Editing a minibinder against KhpB

A lone tyrosine stands out among the aliphatic side chains and arginines at this largely helical site on KhpB, an RNA-binding protein from Desulfonatronum. Every structure here, and every gain, loss or tie, is computed rather than measured.

Target sequence: MSEPKEFQSKSVDDAIEEACSFFSCVRDELEITIVEGGSAGIFGLVGVKKARIKAQPRVRLSELETMIRAVTERITAAIVDNPRVVVEHQSDLIKATIKSSDDMDRLLGRDGQVLGAVEYVVNRIVARRWPSAVRIMLDADGFRERQDQELSALAVTLAEKAKSTQSPQSTKPLPSYQRRIVHMALQTVMDIQTKSKGDGPLKRVLIIAKAPPSQDDAKAESLPQQDS

Starting binder, 86 residues: MNKESIEKLEKQFQKRVSAVFKELEGKSKEDAEEYRKLRKAMNILFKAFLEKHGGNFTSESVKSVLKFLENMLEMFEAMLEPKKKR

This is the structural model for those sequences.
Amino acid sequence: MSEPKEFQSKSVDDAIEEACSFFSCVRDELEITIVEGGSAGIFGLVGVKKARIKAQPRVRLSELETMIRAVTERITAAIVDNPRVVVEHQSDLIKATIKSSDDMDRLLGRDGQVLGAVEYVVNRIVARRWPSAVRIMLDADGFRERQDQELSALAVTLAEKAKSTQSPQSTKPLPSYQRRIVHMALQTVMDIQTKSKGDGPLKRVLIIAKAPPSQDDAKAESLPQQDS
Amino acid sequence: MNKESIEKLEKQFQKRVSAVFKELEGKSKEDAEEYRKLRKAMNILFKAFLEKHGGNFTSESVKSVLKFLENMLEMFEAMLEPKKKR
């Protein structure tokens, strides 16, 4: 029986000890949610409000983390030497961070295609072995943040090129998340218009100089070209 | 030489992967998209593995290729098993 149970006592610490006794385990082996912390009594009386917690053993969560670590380390050992995986629970997913003393470029190369491939396989294996739905995200060496920063820098470079050449510039096809990064990077760049182009989940961002130059340029300039 | 041995092992790996996916397709045609994505992922991993050992065909390189193949086959075999309950 692994359902959370509610415990009520004079304090959070006492409620936790009651939970430990009930489940025959130590505090570190419980998943605890504080429902109500209790009161020390504002008017010199101990309030009738008692501390309330919900608790259940962590054993199932520990088994899941062990499985994710083992599967992920086994797969990545083919790519980098001596991988270690740190597993963190987040609100709606589990983050697995891969660490190694080896060069991480083999794992992170080709815009993270290898990391994505490991992530996909790990998710498929865990989905077959674990009875409930789990979503696992892999990261290594801050790759996600660096990728965003590189894309932002590229966007600015393309915007400057669009202004200097007065010709539309375009990114490679990007997923929605990355298109948002391009739009955000260019919010403060003067005289630039951005437009997503294409169908489906991967679209290009077209980057166009917004205002035409002086009056003598107005007749010579045609409409911005769209890049397909 | 060692390059030819690696190419032979690569072909053996591709045949084994294809056999596993053919069996999976036989069990569920509704999962064809999942099979394509999984095959693509496995090919990406194999290419990354070859790049780790590209051009270095020592006895250690051969051991690494065999270890990679063994690990991949074990993962495929786990995917052929029925889903487990806890």

Edits always refer to the binder, and each step builds on the running best.

1. How does Met42→Leu + Ile44→Thr + Lys83→Glu alter the interaction? Result: The predicted interaction is about the same, so the start remains the running best. On helix 2, Thr44 still meets target Val114 and Ala117 but loses Gln113, while position 42 had little contact to lose. Loop residue 83 loosens from target Arg128 at no evident net cost.

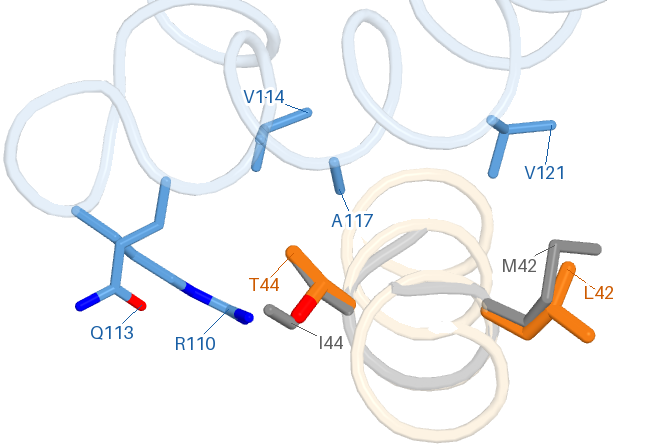
Ile44→Thr and Met42→Leu near target Val114, Ala117 and Val121, with old side chains gray, new ones orange and target residues blue. Only one of the repeated predictions is pictured each time, with dashes for its possible hydrogen bonds; the discussion ignores those that don't recur across predictions.

2. What would you expect from Ile44→Ala + Ala48→Thr + Leu80→Val + Glu81→Lys? Result: Expect much weaker binding, with no reliable bound structure. Binder Ile44 and Ala48 both lay against target Val114, whereas positions 80 and 81 made little or no contact. Shrinking 44 or adding a polar branch at 48 may spoil that fit.

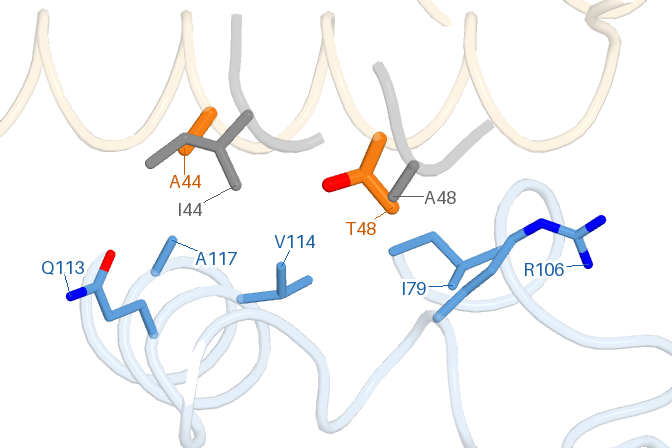
Ala48→Thr and Ile44→Ala near target Ile79, Val114 and Ala117.

3. If built, would Asn71→Leu + Lys83→Ala + Arg86→Asn beat the running best? Result: Probably not; they are predicted to be even. Leu71 on helix 3 settles against target Arg74, while the binder's tail slips from target Arg128 and Pro131. These small changes may cancel.

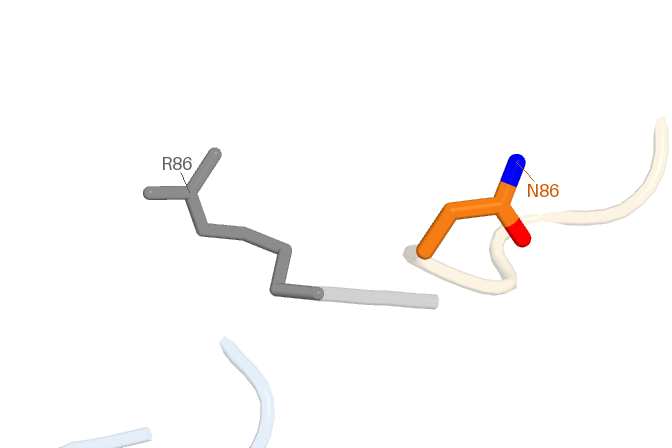
Arg86→Asn, with the old binder overlaid on the new pose and no target residue near enough to draw.

4. Does Lys37→His + Ile44→Val + Ala48→Met make the binder stickier? Result: No, it is predicted to be far less sticky, and its placement is uncertain. Binder Lys37 had rested on target Tyr120, and Ala48 on target Ile79 and Val114. Valine resembles the threonine tolerated at 44, so suspicion falls on histidine at 37 or crowding at 48.

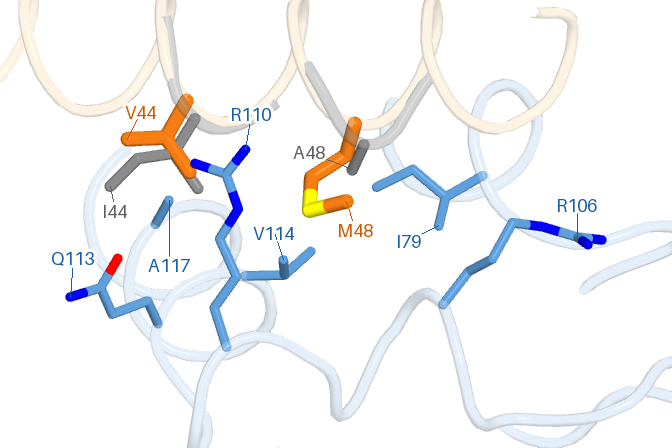
Ala48→Met and Ile44→Val near target Ile79, Arg106 and Val114.

5. How does Glu34→Met + Lys52→Arg + Lys83→Ala alter the interaction? Result: The modelled strength is essentially unaltered. On helix 2, Arg52 keeps the salt bridge to target Asp81 and adds hydrogen bonds to the target backbone at Ala77 and Ile79. Uncharged Met34 forfeits the salt bridge to target Arg124, perhaps offsetting that gain.

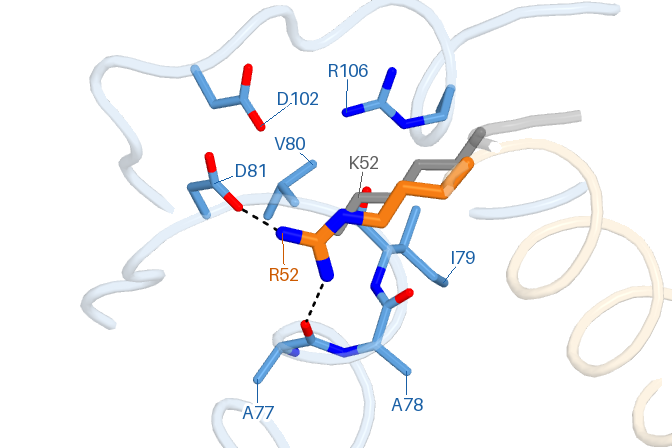
Lys52→Arg near target Ala77, Ile79, Asp81 and Arg106.

6. What would you expect from Glu34→Val + Leu45→Trp + Arg86→Trp? Result: Expect weaker binding. In mid-helix 2, Leu45 sat on target Ala117 and Val118; tryptophan reaches instead to target Ile75, Ala78 and Ile79, so its broad ring may not fit leucine's seat. Val34 also loses the salt bridge to target Arg124, though step 5 absorbed that loss.

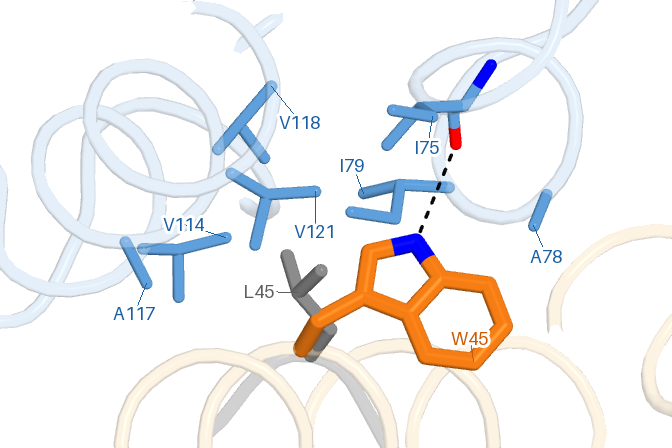
Leu45→Trp among target Ile75, Ile79, Ala117 and Val118.

7. Would Ile44→Gly + Phe49→Tyr + Glu74→Arg + Met79→Asn beat the running best? Result: Probably not; it is predicted to fall far short, without a dependable pose. Glycine removes a packing side chain and tends to weaken helices. Binder position 74 turns from a salt-bridge partner of target Arg74 into a like charge, and Asn79 replaces a methionine that lay along target Arg124. Any of these could contribute.

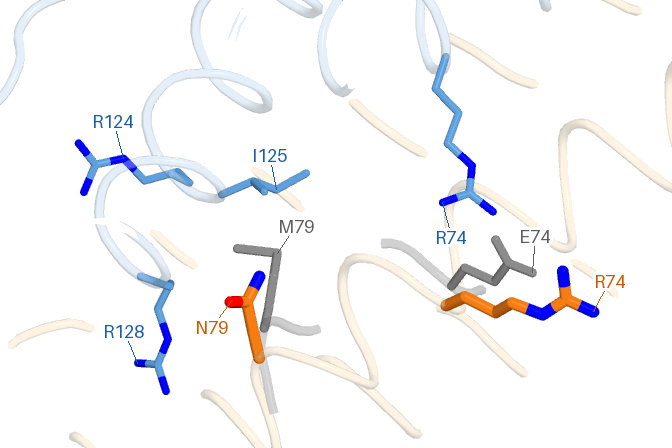
Met79→Asn and Glu74→Arg, overlaid on the earlier pose, near target Arg74, Arg124 and Arg128.

8. Does Lys52→Arg + Lys67→Asp + Asn71→Trp + Met75→Phe make the binder stickier? Result: Yes, it is predicted to be stickier and becomes the running best. Arg52 hydrogen-bonds to the target backbone at Ala77 and Ala78. On helix 3, Trp71 covers target Arg74, Ile75 and Ile125, Phe75 meets target Ile125, and Asp67 grazes target Arg74. Arg52 brought no net gain in step 5, so added nonpolar burial may matter, but no edit is isolated.

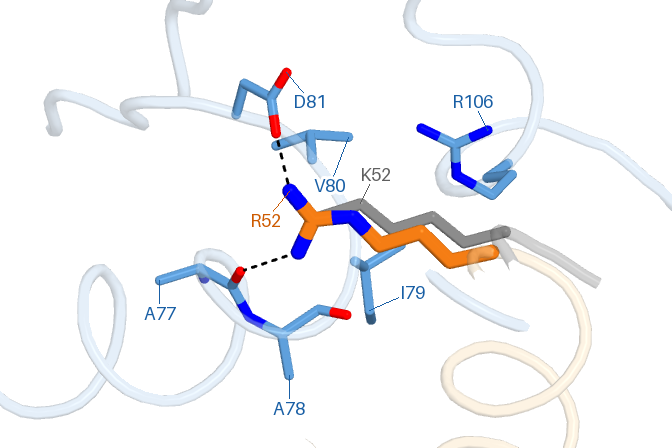
Lys52→Arg near target Ala77, Ala78, Asp81 and Arg106.

9. How does Lys37→His + Ala41→Trp + Phe75→Met + Glu81→Asp alter the interaction? Result: The predicted interaction is greatly diminished, and no convincing complex emerges. Binder Ala41 sat close against target Ala117 and Tyr120, probably leaving no room for tryptophan. His37, which also appeared in step 4, may share the blame.

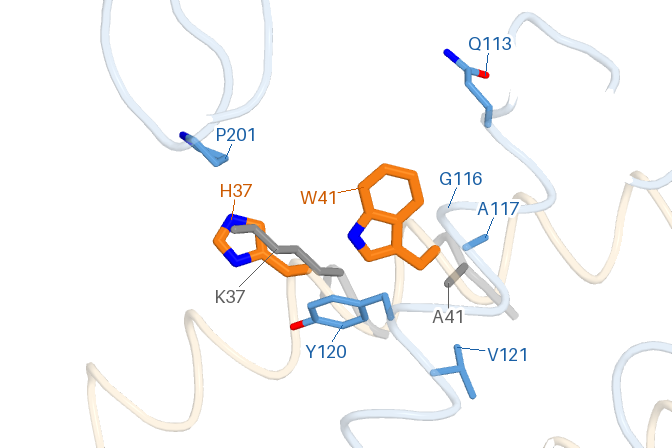
Ala41→Trp and Lys37→His near target Ala117, Tyr120 and Val121.

10. What would you expect from Ala48→Leu + Phe49→Leu + Ala78→Ile + Met79→Phe? Result: Expect much weaker binding. Both leucines keep their positions' partners, and binder Ile78 and Phe79 lean on target Arg128. Yet binder Ala41, Ile44 and Leu45 lose target Tyr120, Val114 and Val118, respectively. Extra bulk at 48 may prop helix 2 away from the surface.

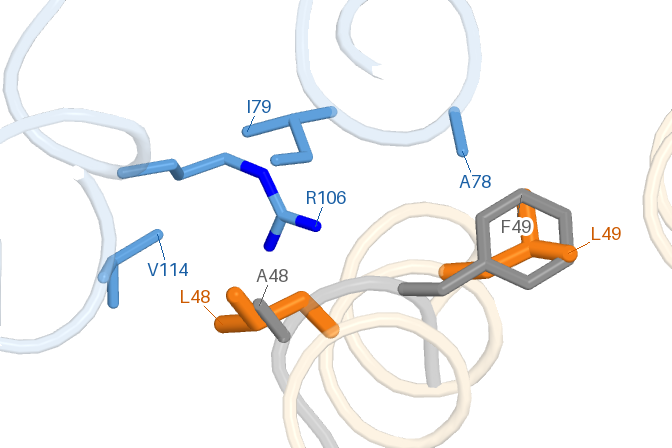
Ala48→Leu and Phe49→Leu near target Ala78, Ile79 and Val114.

11. If built, would Glu34→Phe + Leu45→Glu + Phe49→Glu beat the running best? Result: Probably not; its computed binding is far poorer, and its pose unresolved. Binder Leu45 had covered target Ala117, Val118 and Val121, and Phe49 target Ala78. Burying carboxylates there would likely strip their water without compensation. Phe34 also cannot form a salt bridge with target Arg124.

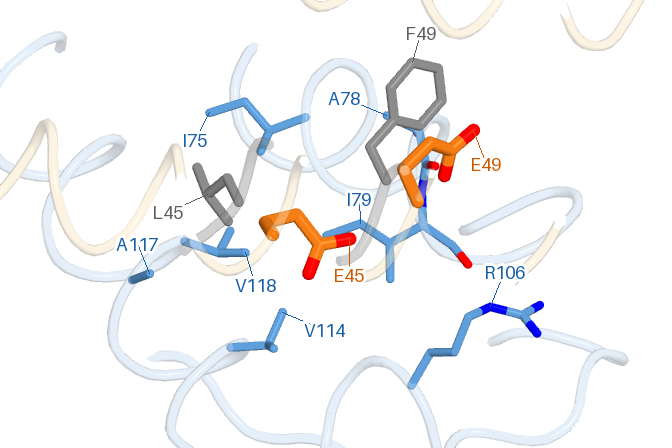
Leu45→Glu and Phe49→Glu, overlaid on the earlier pose, near target Ala78, Ala117 and Val118.

12. Does Ser64→Lys + Trp71→Leu + Ala78→Ser make the binder stickier? Result: Yes, stickier by prediction, and these helix 3 edits carry forward. Lys64 newly reaches target Ala77 and Ala78, while Ser78 retains a backbone hydrogen bond to target Arg128. Leu71 keeps tryptophan's partners, suggesting that a ring is unnecessary. Binder Asp67 now forms a salt bridge with target Arg74, which may also help.

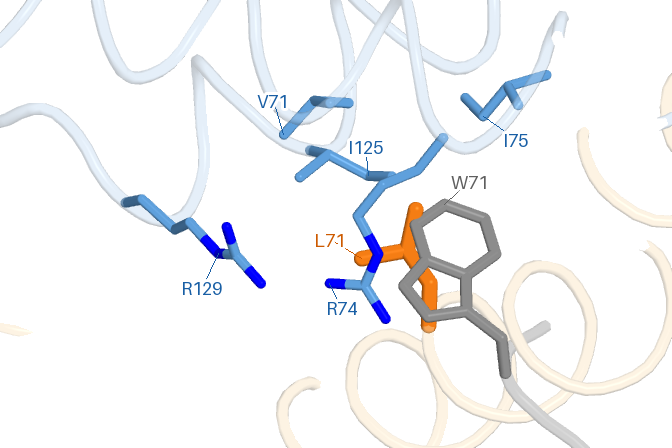
Trp71→Leu near target Arg74, Ile75 and Ile125.

13. How does Leu38→Tyr + Arg52→Val + Arg86→Phe alter the interaction? Result: The predicted interaction is diminished. Positions 38 and 86 keep their partners, but short, neutral Val52 loses the salt bridge to target Asp81 and contact with target Ile79 and Val80. That makes it the likeliest cause.

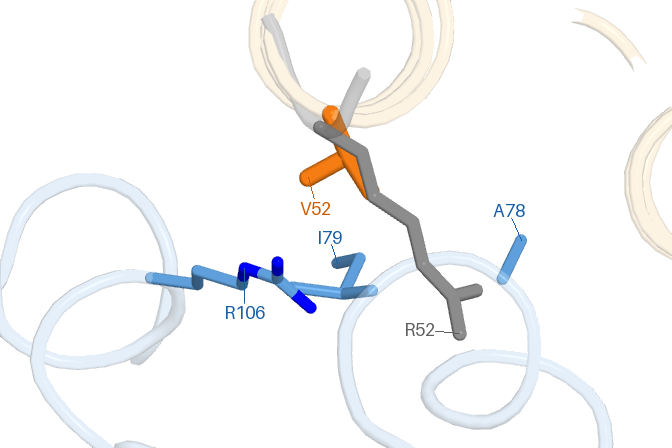
Arg52→Val near target Ala78, Ile79 and Arg106, with the old binder overlaid on the new pose.

14. What would you expect from Phe49→Tyr + Phe68→Gly + Met79→Leu? Result: Expect stronger binding; this becomes the running best. Tyr49 stays on target Ala78 and Ile79, adds contact with target Ile75 and hydrogen-bonds to its backbone. Binder Phe68 had touched that same isoleucine, so removing its ring may make room for the tyrosine. Leu79 rests on target Arg128. The gain comes even though binder Glu34 loses its salt bridge.

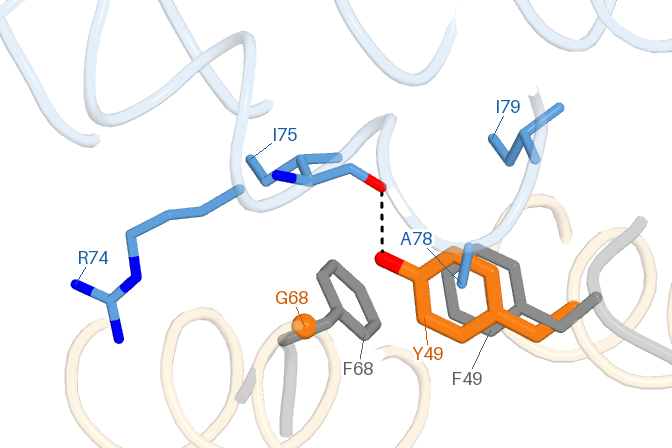
Phe49→Tyr and Phe68→Gly near target Arg74, Ile75, Ala78 and Ile79.

15. Would Ala48→Ser + Tyr49→Arg + Gly68→Glu beat the running best? Result: Probably not; it is predicted to fall short. Ser48 keeps alanine's contacts and Glu68 reaches target Ile75, but Arg49 touches only target Ala78 and loses the hydrogen bond. A flexible, charged chain seems a poor substitute for a ring on this nonpolar patch.

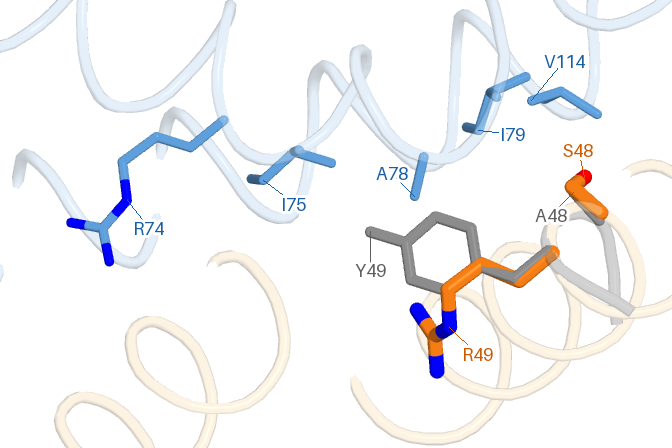
Tyr49→Arg and Ala48→Ser near target Ile75, Ala78, Ile79 and Val114.

16. Does Tyr35→Phe + Lys47→Tyr + Asp67→Tyr make the binder stickier? Result: No, it is modelled as about equally sticky, and the running best stands. Tyr47 removes a positive charge near target Arg110, while Tyr67 trades the salt bridge with target Arg74 for packing and a backbone hydrogen bond. With position 35 peripheral, these exchanges may balance.

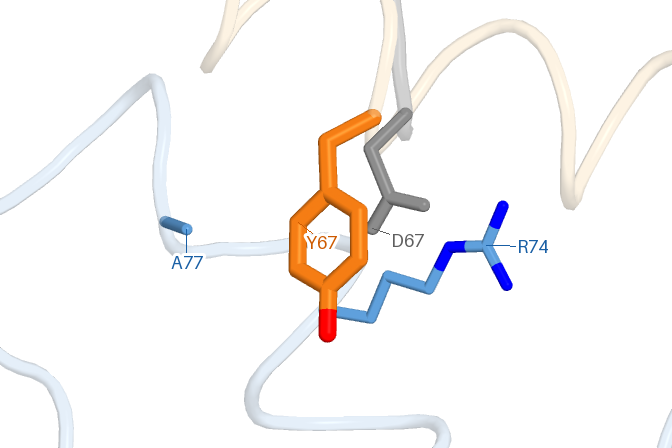
Asp67→Tyr near target Arg74 and Ala77.

The overall best is the design from step 14, which accumulates the edits of steps 8, 12 and 14. It is predicted to bind far better than the start, with a confidently modelled interface.

Final binder: MNKESIEKLEKQFQKRVSAVFKELEGKSKEDAEEYRKLRKAMNILFKAYLERHGGNFTSESVKKVLDGLELMLEFFESLLEPKKKR

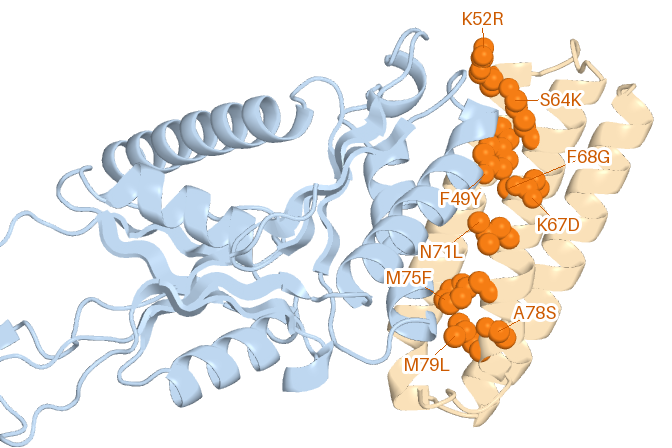
The final complex, with the target pale blue, the binder pale orange and side chains that differ from the start as orange spheres.

The predictions favor a close, nonpolar fit along binder helix 2. Alanines at 41 and 48, with Ile44 and Leu45, cover the patch around target Val114, Ala117 and Val118, while binder Lys37 and Leu38 rest on target Tyr120. Position 49 suits a tyrosine that both packs and hydrogen-bonds at target Ile75, and position 52 a long, positive side chain reaching target Asp81.

On helix 3, they favor Lys64 against target Ala77, Asp67 beside target Arg74, and nonpolar residues at 71, 75 and 79, with room at 68 for the binder's Tyr49. Because edits came in groups, each preference is an inference. The predictions argue against bulk at 41 or 48, tryptophan at 45, charge at 45 or 49, and a short, neutral side chain at 52.